# Nanobody replacements against a Rhodobacterales acyl carrier protein

Target, an acyl carrier protein from Rhodobacterales: MPNDLIHHALTSEIAARRPDIDAAALRDPAATLNDLGIDSLMVVDLIMEFAERYGADLETVLDGVEPPQSLADFTALLSTFQQKAA

Starting nanobody (VHH): QVQLVESGGGSVQAGGSLRLSCAASGNTSIIGNMGWFRQGPGKEREGVASISRSDGSTYYTDSVKGRFTISQDNAKNTIYLQMNSLKPEDTAMYFCAGKDLLFSRLRPFSFFLYWGRGTQVTVSS

Here is the predicted structure of the unmutated complex.
């Protein structure tokens, strides 16, 4: 259930930045960022947005972490931002 | 947008040398670190060498120390990998990669997001 809320927040921010992306495609957590047309600059922008939102320190949450490839990967990463900020 | 284009790959005999180049174009001001990764047959991609654009600090994986040298020409937005004393084990697709300036304090081979298409290096015995 917490991943559902974070997934929703992530896809809302994607939709705000890319209203051209089909909303149905954003509901599939297995969708790859590449297939959705989400480039690396947007990945950086989203990471910075959620780090600020959740008060996460980038070195704490990103060190040793692989960049996300799917919406599910991204959601999982962002849940660590929220957990570690507590 | 950031584009990375590798060149200089090819085939050489063991003990030979090659020099790889990677030119960055587009919004290059967002890149803090650049580096080289490689993927050999049936292996996972691994970091080879990286360099900080701001202070020139370099890092190397142990298997290439003393044989490979990374360098940069920031006026040309280009990095180089001089590969000497090449071994068959160095055979791989070599990728140029860039790390966003905002992530520059992460470990030397972590969180590279900008990638070239790769250039093949083949070392025959």

The site combined a hydrophobic helical surface of the target (Leu41, Val43, Val44, Ile47, Met48, Leu58 and Leu62) with a loop running from Asp63 to Pro68. Its polar residues included Ser40 and the acidic Asp39, Glu59, Asp63 and Glu66. The nanobody approached mainly through CDR3, where all the replacements lay, while Ile30 of CDR1 touched target Leu41.

Structures and binding effects were all predicted by computation, and nothing was measured experimentally. Residues were numbered sequentially along each chain, without an antibody numbering scheme.

## Tyrosine 114 to aspartate

In the starting nanobody, Tyr114 rested against target Ser40 and Leu41. Replacing it with aspartate was predicted to improve binding, and this design became the current lead. Asp114 formed a hydrogen bond to Ser40, while binder Leu113 lost its backbone hydrogen bond to that serine and gained contact with target Val43. A small hydrogen-bond acceptor probably suited the serine better than a bulky ring did.

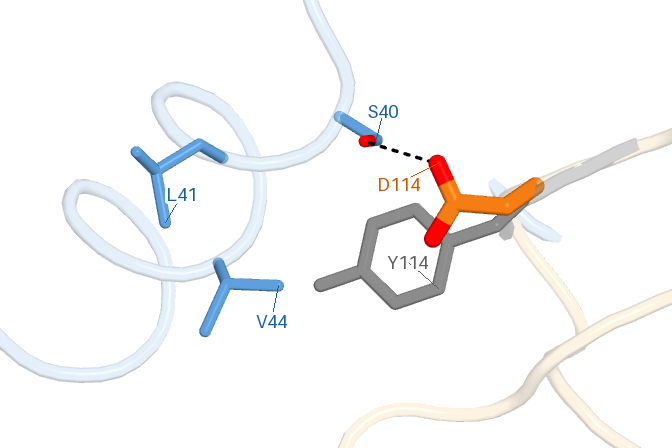
Tyrosine 114 to aspartate near target Ser40, Leu41 and Val44, with the old side chain gray, the new one orange and target residues blue. Each close-up shows one of several predicted models, with close polar atoms joined by dashes; the text goes by what most predictions agree on, which may be fewer bonds.

## Aspartate 100 to histidine and phenylalanine 103 to leucine

Binder Asp100 touched target Val44, and Phe103 lay against target Val44, Ile47, Leu58 and Leu62. With histidine and leucine in their places, the modelled interaction got stronger, and both were carried forward.

His100 kept the Val44 contact, but Leu103 only grazed Val44, Leu58 and Leu62. Binder Leu106 and Arg107 stopped packing against target Asp63, and Arg107 lost its backbone hydrogen bond there. These losses did not explain the gain, although removing a charge beside hydrophobic Val44 may have helped.

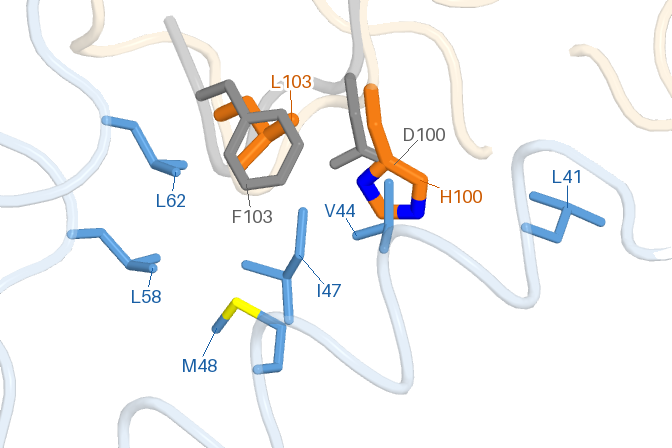
Aspartate 100 to histidine and phenylalanine 103 to leucine, with target Val44, Ile47, Leu58 and Leu62.

## Leucine 106 to aspartate

Leu106 of the current lead sat against target Glu59 and Leu62. Predicted affinity was far lower with aspartate, and the design was dropped. No reliable bound arrangement emerged. A carboxylate would plausibly be repelled by Glu59 and offer little to nonpolar Leu62.

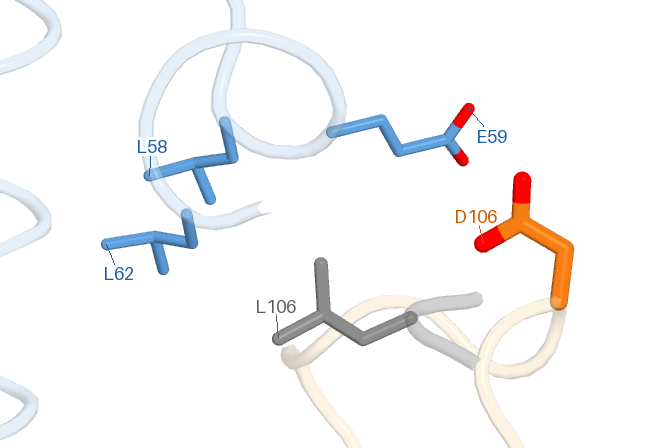
Leucine 106 to aspartate, overlaid on the lead's pose beside target Leu58, Glu59 and Leu62.

## Arginine 105 to lysine and leucine 106 to phenylalanine

Both original residues contacted target Glu59, and Leu106 also reached target Leu62. Together, lysine and phenylalanine were predicted to impair binding severely, so the lead stood. The nanobody could not be placed with confidence, and this design alone could not show which replacement was responsible.

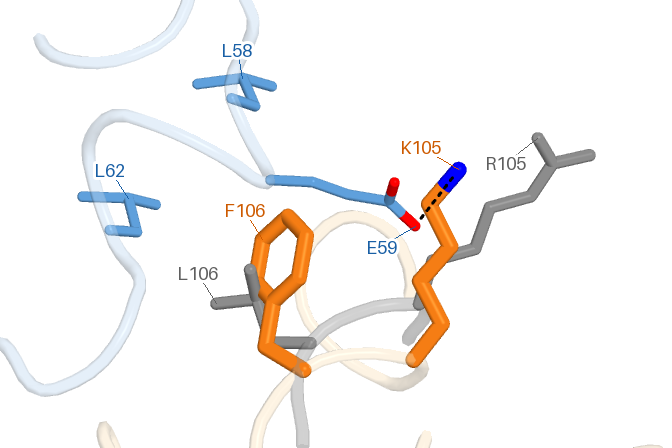
Arginine 105 to lysine and leucine 106 to phenylalanine, with target Leu58, Glu59 and Leu62.

## Leucine 102 to proline and arginine 105 to lysine

Binder Leu102 touched target Met48, while Arg105 lay along target Glu59. Proline and lysine gave higher predicted affinity, making this design the current lead.

Pro102 contacted target Val44 as well as Met48, and Lys105 stayed against Glu59. Binder His100 gained contacts with target Ser40 and Leu41, including a hydrogen bond to the serine. Proline restricts the backbone and may have held the loop in a better-fitting shape, though the two replacements were not separated here.

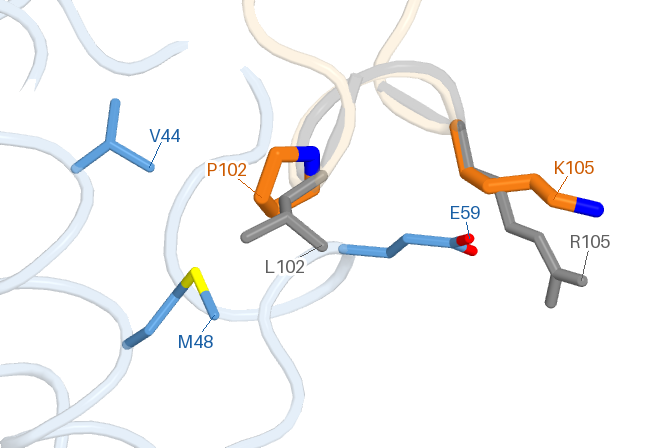
Leucine 102 to proline and arginine 105 to lysine, with target Val44, Met48 and Glu59.

## Phenylalanine 111 to glutamate and leucine 113 to phenylalanine

Binder Phe111 nestled among target Ile47, Leu62, Val65, Glu66 and Pro67, and Leu113 touched target Ser40 and Pro67. The modelled interaction became much weaker with this pair, which was discarded. The binding geometry was uncertain. Putting a charge into a largely nonpolar patch was a likely cost, but added bulk at 113 could also have contributed.

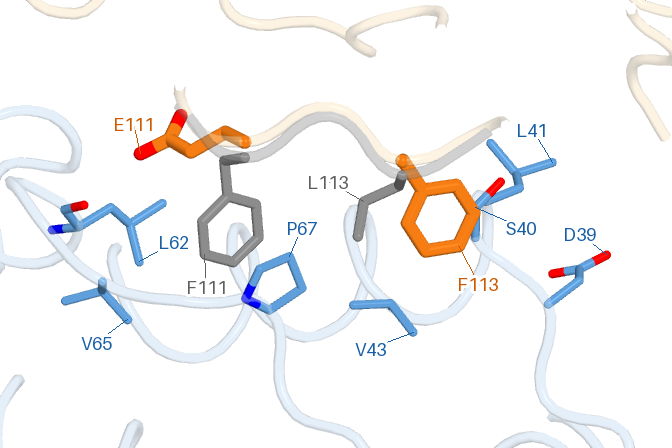
Phenylalanine 111 to glutamate and leucine 113 to phenylalanine, overlaid on the lead's pose near target Ser40, Leu62, Val65 and Pro67.

## Arginine 107 to proline and aspartate 114 to valine

Arg107 formed a salt bridge with target Asp63, and Asp114 a hydrogen bond with target Ser40. Introducing proline and valine was predicted to impair binding, and neither was kept. Pro107 made no lasting target contact and Val114 only brushed Ser40, although binder Leu103 settled against target Val44. The lost polar interactions probably outweighed that gain.

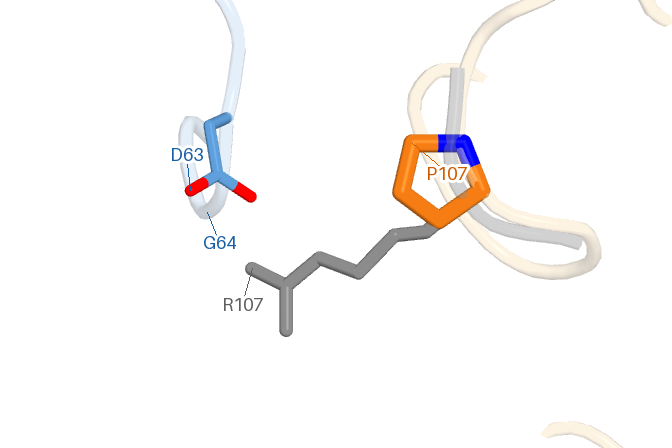
Arginine 107 to proline, beside target Asp63 and Gly64.

## Histidine 100 to asparagine and phenylalanine 111 to methionine

His100 hydrogen-bonded to target Ser40 and touched Leu41 and Val44, while binder Phe111 spanned target Ile47, Leu62 and Val65 to Pro67. With asparagine and methionine, predicted affinity fell sharply, leaving the lead unchanged. No dependable pose was found. Each replacement removed a flat ring, and either loss could have loosened the packing.

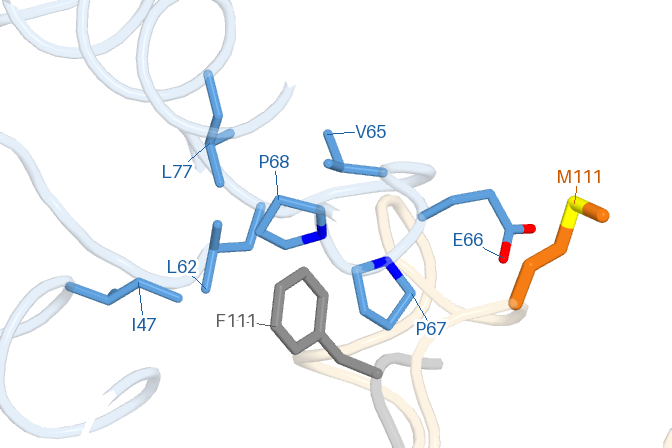
Phenylalanine 111 to methionine, overlaid on the lead's pose among target Ile47, Leu62, Val65 and Pro67.

## Leucine 106 to alanine

This replacement shortened the side chain lying against target Glu59 and Leu62. The modelled interaction got far weaker, and leucine stayed. The complex had no well-defined arrangement. Because alanine adds no charge, the loss of hydrophobic bulk seemed sufficient to do the damage.

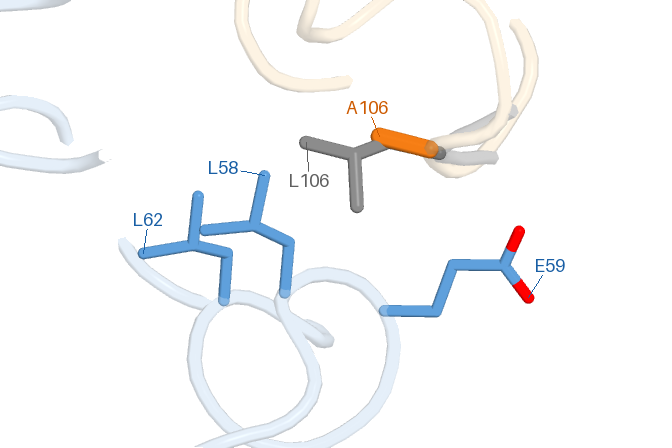
Leucine 106 to alanine, overlaid on the lead's pose beside target Leu58, Glu59 and Leu62.

## Leucine 106 to tyrosine and arginine 107 to lysine

In the current lead, Leu106 contacted target Glu59 and Leu62, and Arg107 paired with target Asp63. Tyrosine and lysine were predicted to impair binding greatly and were set aside. No trustworthy contacts could be assigned. The ring may have fitted poorly, and lysine, though still positive, may not have reproduced arginine's geometry.

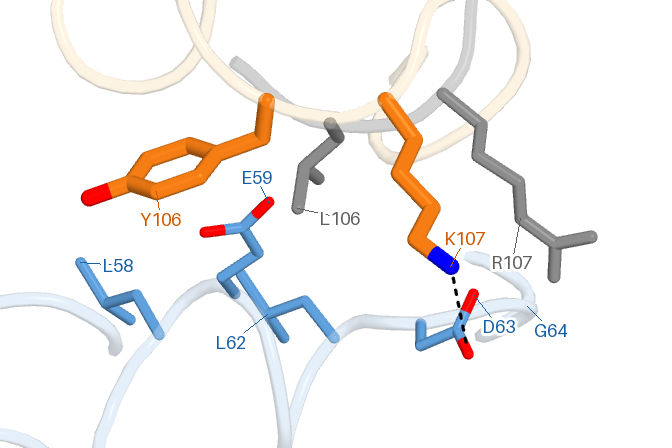
Leucine 106 to tyrosine and arginine 107 to lysine, with target Glu59, Leu62 and Asp63.

## Leucine 106 to methionine

Here an unbranched hydrophobic side chain took leucine's place against target Glu59 and Leu62. Predicted affinity was much lower, and the lead was retained. Met106 still touched Leu62 but no longer Glu59. This suggested that leucine's branched shape mattered along with its hydrophobicity.

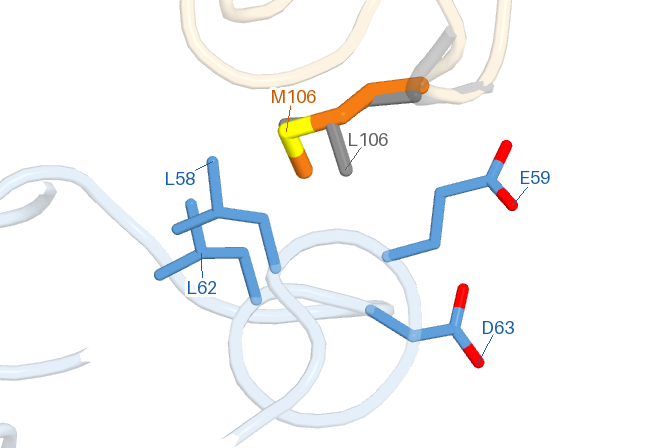
Leucine 106 to methionine, with target Leu58, Glu59, Leu62 and Asp63.

## Leucine 103 to isoleucine and phenylalanine 111 to valine

Leu103 made only glancing contact with target Val44, Leu58 and Leu62, whereas binder Phe111 lay against target Ile47, Leu62 and the adjoining loop. The two beta-branched replacements weakened the modelled interaction greatly and were not adopted. The nanobody's placement was unresolved. Valine was probably too short to stand in for the ring, though an effect of isoleucine could not be excluded.

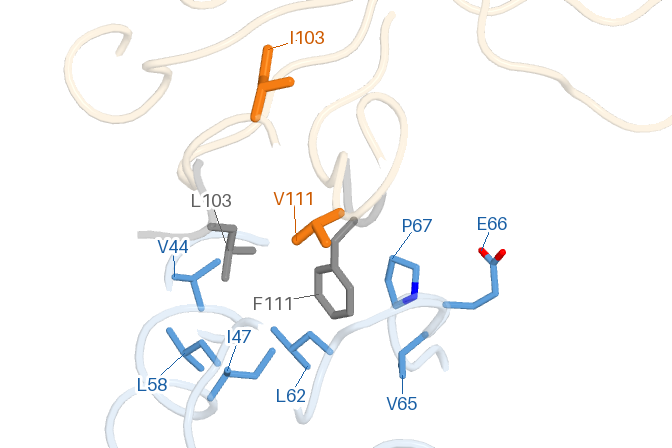
Leucine 103 to isoleucine and phenylalanine 111 to valine, with target Val44, Ile47, Leu62 and Pro67.

## Lysine 105 to arginine

Lys105, which lay along target Glu59, was returned to arginine. Predicted affinity was essentially unchanged, so the lead kept lysine. Arg105 held the contact and added a salt bridge to Glu59 without evident benefit. This near equivalence pointed to proline as the source of the earlier gain at positions 102 and 105.

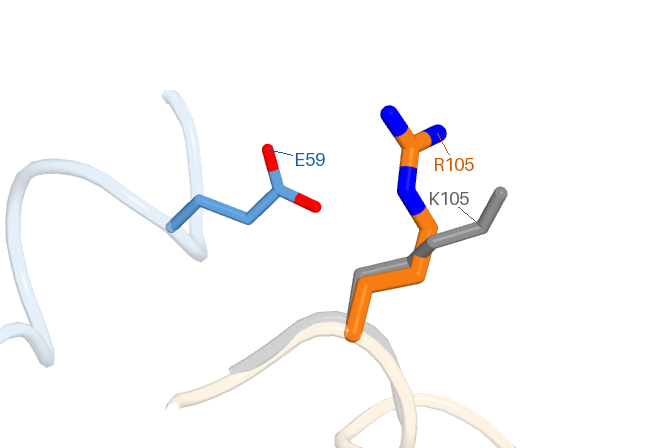
Lysine 105 to arginine, beside target Glu59.

## Aspartate 114 to tyrosine

This design restored the starting tyrosine in place of the aspartate hydrogen-bonded to target Ser40. The reversal was predicted to impair binding severely, and Asp114 remained. No convincing pose was obtained. The result agreed with the first design, suggesting that a compact polar partner suited Ser40.

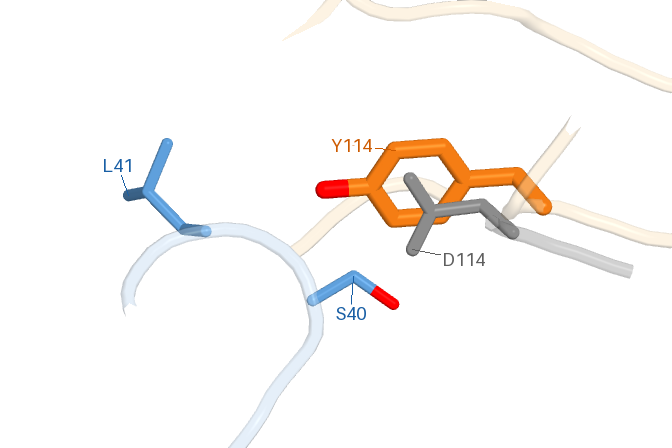
Aspartate 114 to tyrosine, near target Ser40 and Leu41.

## Proline 102 to glutamate

Pro102 rested on target Val44 and Met48. With glutamate the modelled interaction got weaker, so proline was kept. Glu102 touched only Met48, and binder His100 lost its hydrogen bond to target Ser40 and its packing against Ser40 and Leu41. These contacts had arrived with proline and were also absent with leucine, supporting the idea that proline positioned the neighbouring loop.

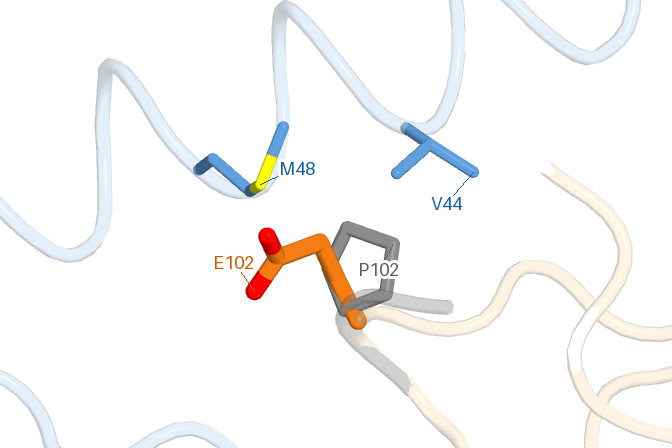
Proline 102 to glutamate, with target Val44 and Met48.

## Phenylalanine 111 to isoleucine

Isoleucine replaced the ring that contacted target Ile47, Leu62, Val65, Glu66 and Pro67. Predicted affinity dropped steeply, and the lead did not change. The bound orientation was uncertain, but this lone replacement implied that hydrophobicity was not enough and that the ring's reach or flat face mattered.

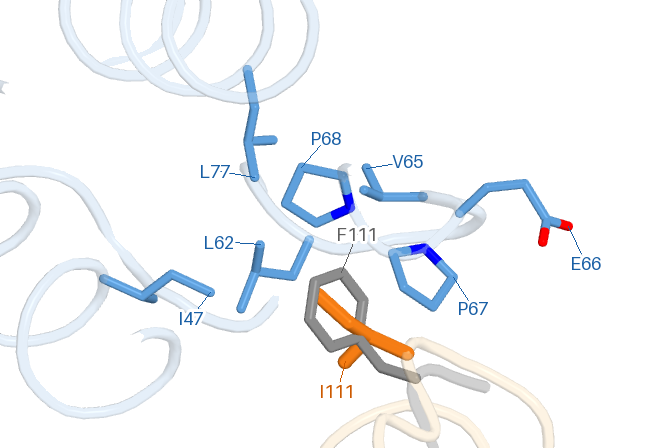
Phenylalanine 111 to isoleucine, among target Ile47, Leu62, Val65, Glu66 and Pro67.

## Leucine 106 to phenylalanine

The leucine against target Glu59 and Leu62 became phenylalanine, this time with no accompanying replacement. The modelled interaction was far weaker, and the design was rejected. It had no reliable pose. The ring probably did not fit where leucine did, which could also account for the earlier result when it was paired with Lys105.

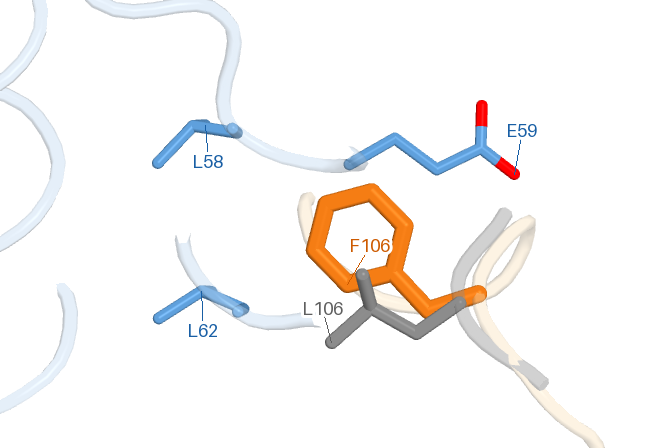
Leucine 106 to phenylalanine, with target Leu58, Glu59 and Leu62.

## The final design and what the predictions favored

The best design overall: QVQLVESGGGSVQAGGSLRLSCAASGNTSIIGNMGWFRQGPGKEREGVASISRSDGSTYYTDSVKGRFTISQDNAKNTIYLQMNSLKPEDTAMYFCAGKHLPLSKLRPFSFFLDWGRGTQVTVSS

It carried aspartate 100 to histidine, leucine 102 to proline, phenylalanine 103 to leucine, arginine 105 to lysine and tyrosine 114 to aspartate. Its predicted affinity was far higher than that of the starting nanobody, and its interface was modelled with moderate confidence. Outside CDR3, Ile30 still touched target Leu41, and framework Gln1 hydrogen-bonded to target Asp39.

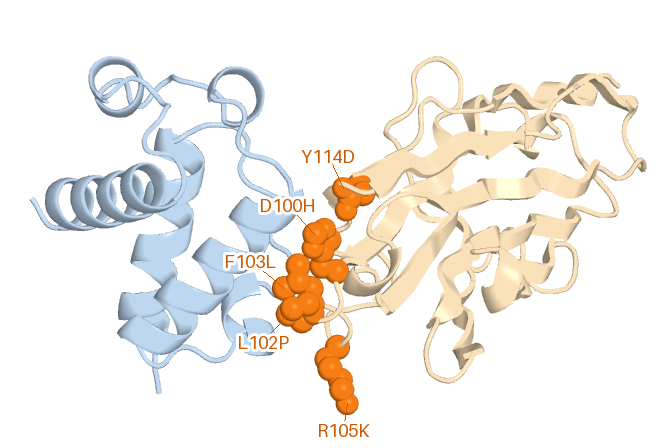
The final complex, with the target pale blue, the binder pale orange and side chains that differ from the start as orange spheres.

The predictions favored two closely fitted hydrophobic anchors on the binder: leucine at 106 against target Glu59 and Leu62, and phenylalanine at 111 against target Ile47, Leu62 and the Val65 to Pro67 stretch. They also favored aspartate at 114 as a partner for target Ser40, and proline at 102 over target Val44 and Met48, where it apparently helped binder His100 reach the same serine.

Lysine and arginine served about equally at 105. Binder His100, Leu103 and Arg107, the last paired with target Asp63, belonged to the preferred combination but were never tested alone.

The predictions disfavored every alternative tried at 106, whether charged, smaller, aromatic or unbranched, and every design that removed the ring at 111. They also argued against tyrosine at 114, glutamate at 102, and giving up the polar contacts at 107 and 114 together.